Biochemist: The site on this Ger(X)C family germination protein from Robinsoniella is an exposed strand, acidic at one end and hydrophobic further along. How does a minibinder satisfy its backbone while suiting both kinds of side chain?

The target: MAIMLCLSGCTKRELEDRYFPLAVEVHKEEEGYRIEYALPNMGEETGQKKGGEEESEQEEKDTKEESAVGKTIEEAAKAYAAYVDKYIDSGHTKAIILGPEMLEDANTRKEMLTYFESHTSFARSISVFVYDDEGEESLVTKTASSIDSLGTYLQDLIKNNPDKKGVGTTLGDLLNFWHNNEEEVTIPQVHLKKDKPVVDGEVVFISSP

The starting binder: SRIELLPRTWPDPPEDTEVPYEVLVFLKNGEKIRLFETEDGEYYAYYRGRKYKIDKSPDEMVELLIEAQQ

Structural biologist: It lays its first strand alongside, with E22, L24 and F26 making backbone hydrogen bonds to the target's D200, E202, V204 and I206. A binder helix also covers target V204 and I206. All the structures and outcomes here are computed predictions, not measurements.

Biochemist: What does L24W do in that first strand?

Structural biologist: Predicted binding is about the same. Tryptophan keeps leucine's backbone bonds and its contact with target V203, and also reaches target P100 and D132. The bulk fits without evident benefit, so leucine stays.

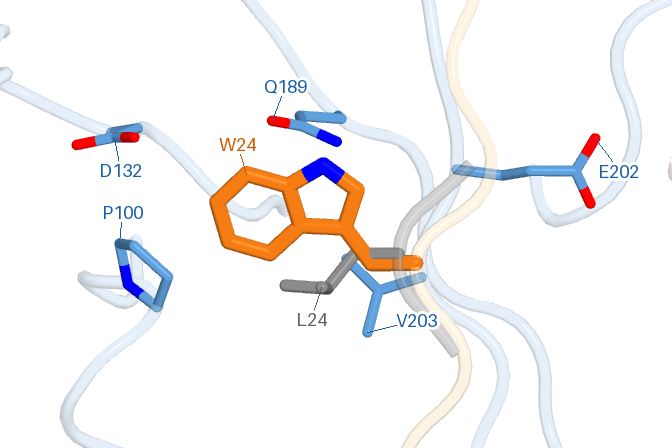
L24W near target P100, D132 and V203, with the old side chain gray, the new one orange and target residues blue. Throughout, dashed lines are the polar contacts of just the one model drawn; the description keeps to bonds found in a majority of the models.

Biochemist: And L27A, further along?

Structural biologist: It is expected to make little difference. Leucine and alanine each only graze target I206, so there is probably little to lose. The working design is unchanged.

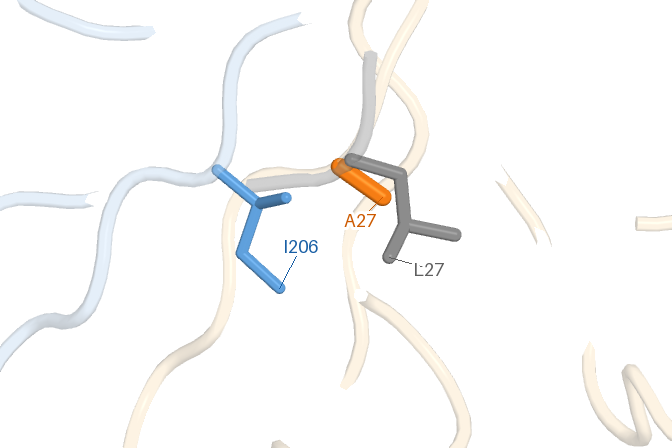
L27A beside target I206.

Biochemist: How about Y21N?

Structural biologist: That swap is expected to hurt. Tyrosine lies against target K164, D200, G201 and E202 and hydrogen-bonds to E202. Asparagine hardly reaches this patch, and binder E22 loses its backbone bond to target D200.

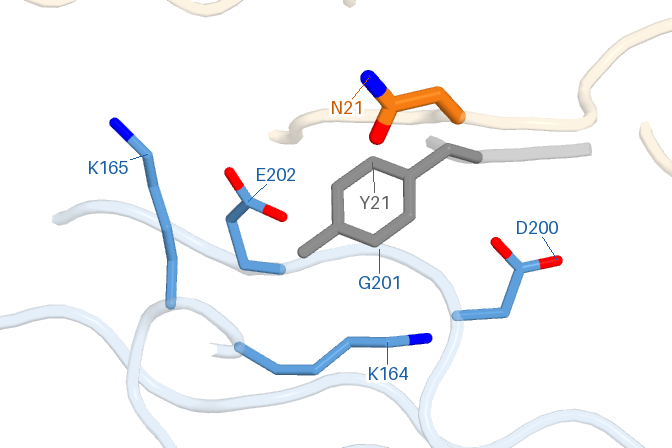
Y21N with target K164, D200, G201 and E202.

Biochemist: And Y21S?

Structural biologist: Predicted binding is weaker. Serine cannot be placed reliably, so its contacts are unknown, though it presumably cannot cover the surface that the ring does. Tyrosine stays.

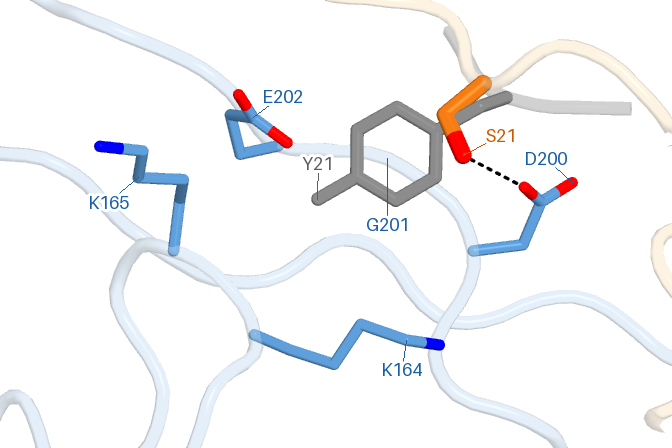
Y21S with target K164, D200, G201 and E202.

Biochemist: What happens with K28D, in the loop after the strand?

Structural biologist: Predicted binding is much stronger, and this becomes the working design. Lysine only brushes target I206 and S207. Aspartate forms a salt bridge with target R109, rests against F205, S207 and S208, and hydrogen-bonds to the backbone of S208, while its own backbone pairs with I206. Binder F26 and L27 also settle against target P100 and I206, respectively. The swap seems to fasten this end of the strand pairing.

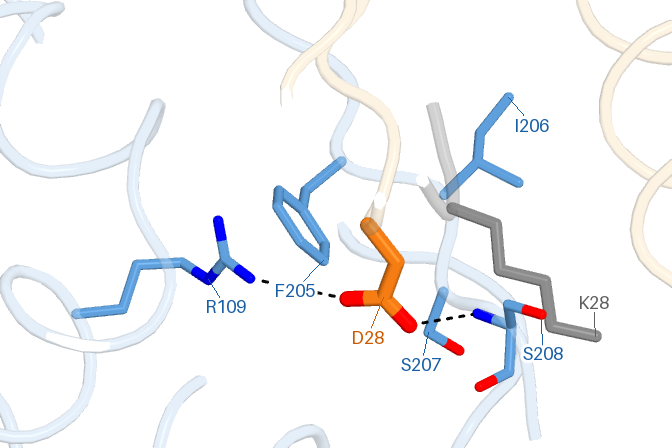
K28D among target R109, F205, I206, S207 and S208.

Biochemist: On that background, what about L24P+Q70M?

Structural biologist: This variant is far less likely to bind, by the model. Neither new residue has a dependable position. Proline lacks the amide hydrogen that L24 uses in strand pairing, which makes it the likelier cause, but the swaps are not separated.

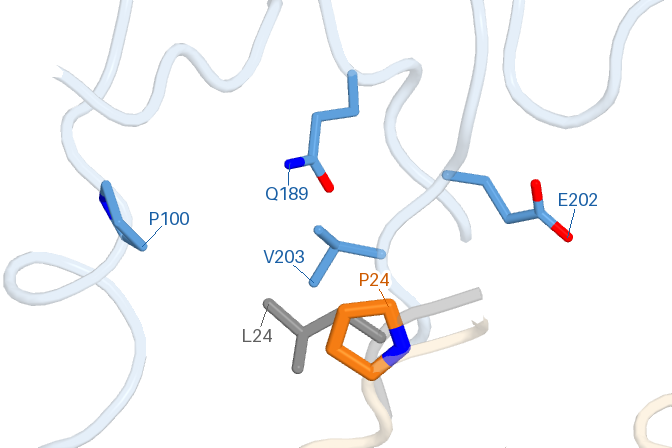
L24P near target E202 and V203.

Biochemist: And L24E alone?

Structural biologist: It is predicted to destabilize the complex. The backbone bonds survive, but packing on target V203 goes, as does binder D28's packing on target S208. A carboxylate may be a poor neighbour for valine.

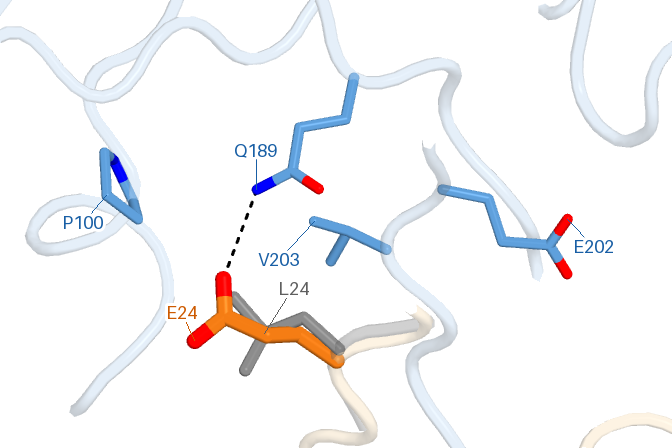
L24E near target P100, E202 and V203.

Biochemist: What do the positive charges of E22K+V62R do?

Structural biologist: They are expected to hurt badly. Binder K22 gains a salt bridge to target D200 but loses the backbone bond to it. In the helix, R62 trades valine's packing on target V204 for salt bridges to E184 and E202, and sits near the target's like-charged K165. Binder Y21 also loses much of its hold. The new ion pairs apparently cannot repay those losses, though neither swap can be blamed alone.

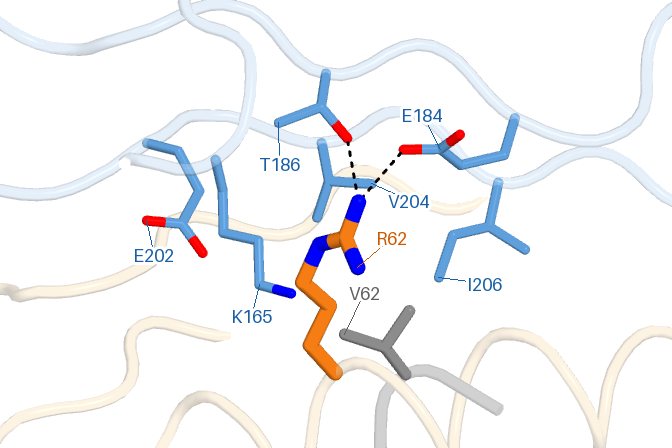
V62R with target K165, E184, E202 and V204.

Biochemist: How does Y21N fare with D28 present?

Structural biologist: It is expected to be a weaker binder than the working design. Asparagine makes a backbone hydrogen bond to target D200, but the ring's packing disappears, and binder E22 again loses its bond to D200.

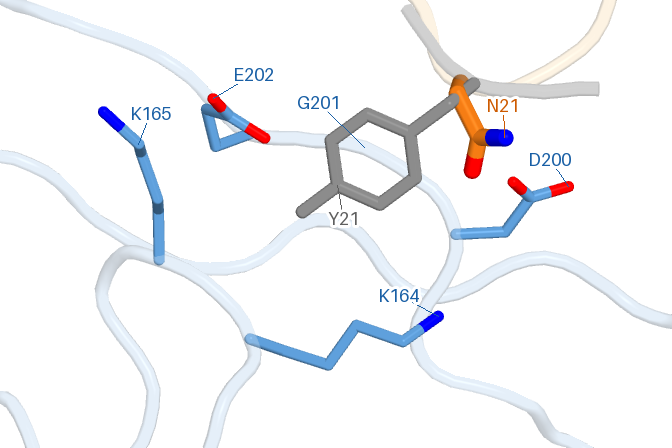
Y21N beside target D200, G201 and E202.

Biochemist: What about D28I?

Structural biologist: Predicted binding is much weaker. Isoleucine touches only target S207, giving up the salt bridge to R109 and the hydrogen bonds to I206 and S208. A branched hydrocarbon seems ill suited to this polar arrangement.

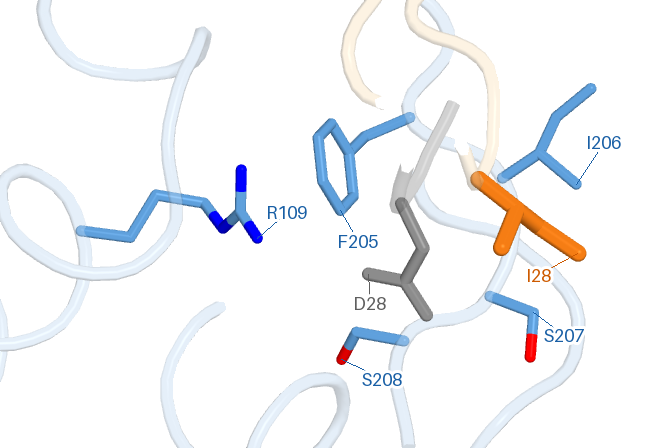
D28I with target R109, I206, S207 and S208.

Biochemist: And L65K, in the helix?

Structural biologist: It is predicted to destabilize the complex greatly. Lysine actually makes more contact with target I206 than leucine does, while binder Y21 and F26 lose packing on target E202 and P100, respectively. Other contacts appear, so the interface does not explain so large a drop. Leucine may support the binder's own fold.

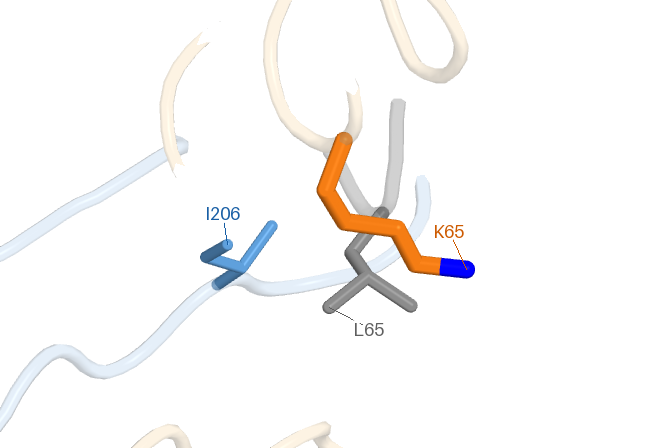
L65K beside target I206.

Biochemist: What does F26S do?

Structural biologist: By the model, it makes binding less likely. Phenylalanine spans target P100, L103, E104, V203 and F205. Serine keeps the backbone bonds but packs only against F205, probably leaving this largely nonpolar patch underfilled.

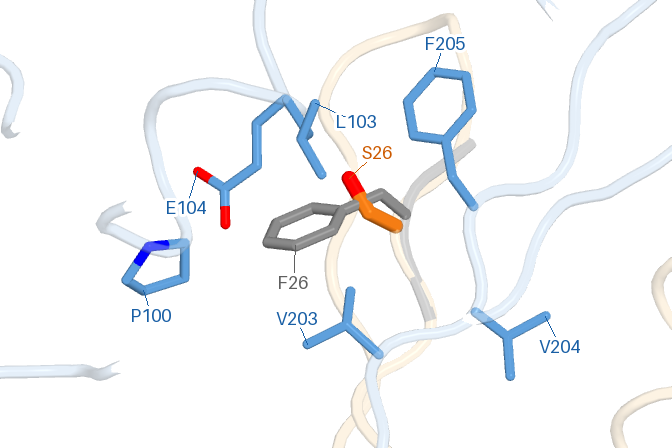
F26S among target P100, L103, E104, V203 and F205.

Biochemist: How about L24D+D28E?

Structural biologist: Predicted binding is essentially unchanged, so the working design stands. Binder D24 loses contact with target V203, and E28 lacks the contacts with target R109 and F205, but the hydrogen bonds to the target backbone persist. That suggests the R109 salt bridge is dispensable. The contacts do not explain why this pair is tolerated when L24E is not.

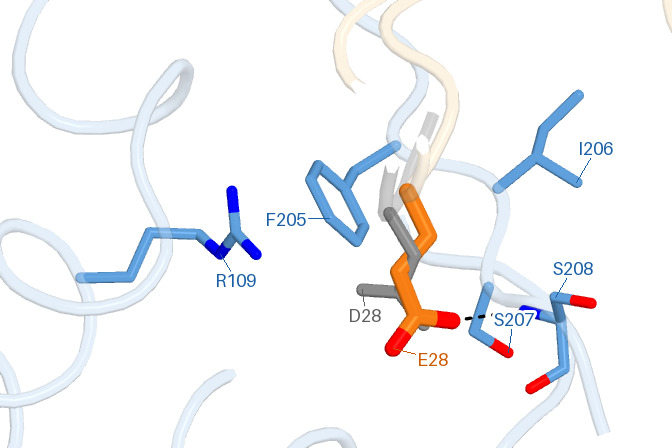
D28E with target R109, F205, I206 and S208.

Biochemist: And P20I, early in the strand?

Structural biologist: It is expected to help, and it joins the working design. Proline skims target D200, and isoleucine only skims K193 and D200. Binder K32 gains packing on target E104, while F26 loses it on target P100. None of that clearly accounts for the gain, but isoleucine generally suits a strand better than proline.

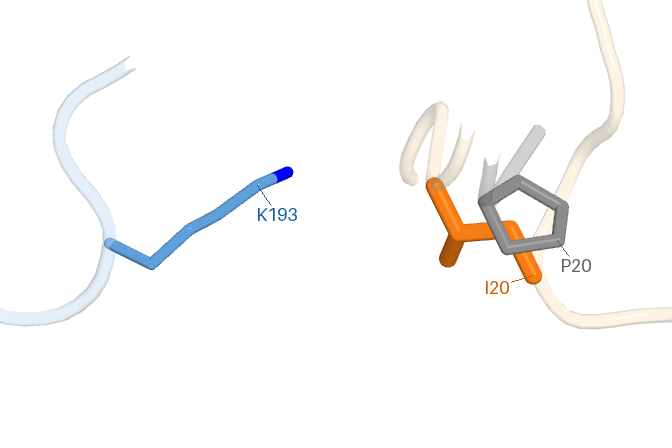
P20I near target K193.

Biochemist: What about the loop swaps R2I+P11E?

Structural biologist: Together they are predicted to stabilize the complex, and both are carried forward. Neither position has a lasting target contact before or after, though binder F26 and D28 regain packing on target P100 and F205, respectively. The effect is presumably indirect and cannot be assigned to either swap.

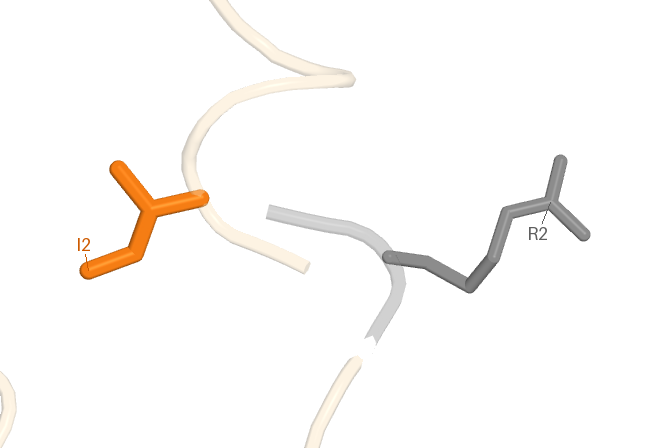
R2I, with the old binder laid onto the new pose and no target residue close enough to draw.

Biochemist: And L24A+D28T?

Structural biologist: This variant is about as likely to bind, by the model, and is not kept. Alanine loses target V203, and binder F26 loses target P100 and L103. Threonine preserves the bonds to target I206 and S208 and reaches F177 and W178, while binder N29 gains a hydrogen bond to S208. Gains and losses may cancel.

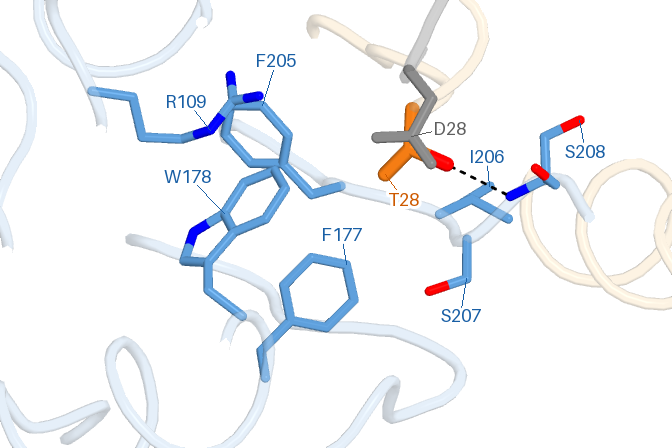
D28T with target F177, W178, I206 and S208.

Biochemist: What does Q70F do at the binder's C-terminus?

Structural biologist: It is expected neither to help nor to hurt, so glutamine stays. The ring replaces a hydrogen bond to target E183 with packing on E183, S207 and P209, while binder I66 loses its contact with E183. It looks like an even trade.

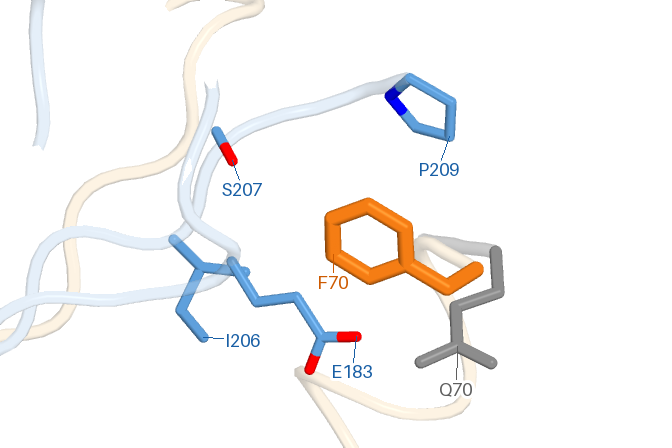
Q70F near target E183, S207 and P209.

Biochemist: Which design comes out best overall?

Structural biologist: The one carrying R2I+P11E+P20I+K28D. Its predicted binding is much stronger than the starting binder's, and its interface is modelled with confidence.

Its sequence: SIIELLPRTWEDPPEDTEVIYEVLVFLDNGEKIRLFETEDGEYYAYYRGRKYKIDKSPDEMVELLIEAQQ

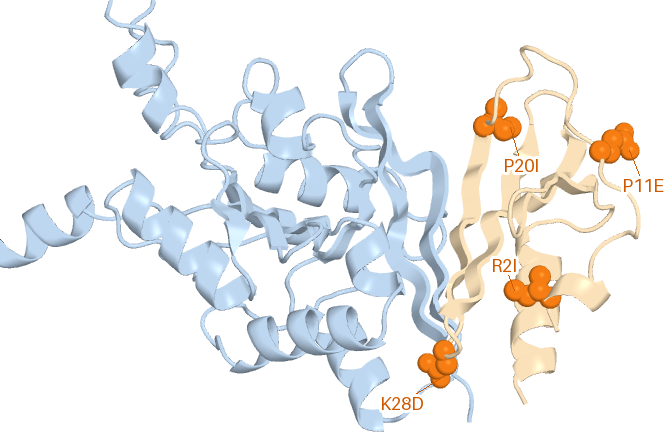
The whole final complex, with the target pale blue, the binder pale orange and side chains that differ from the start as orange spheres.

Biochemist: So what does this target want from a binder?

Structural biologist: The predictions favor unbroken backbone pairing from binder positions 22, 24, 26 and 28 to the target's D200 through I206. They favor aromatic rings along it: tyrosine at 21 over target D200 to E202, and phenylalanine at 26 against target L103, V203 and F205. At binder position 28 they prefer a polar residue that bonds to the backbone of target S208. Aspartate has the best support, with glutamate and threonine tolerated in paired swaps, and its R109 salt bridge is absent from the final model. Leucine or tryptophan suits binder position 24, isoleucine is preferred to proline at 20, and the helix does best keeping hydrophobic V62 and L65.

They disfavor small polar replacements for the rings, lysine or isoleucine at 28, glutamate at 24 and lysine at 65. The paired swaps also caution against proline within the paired strand, and against giving up packing and backbone bonds to gain salt bridges.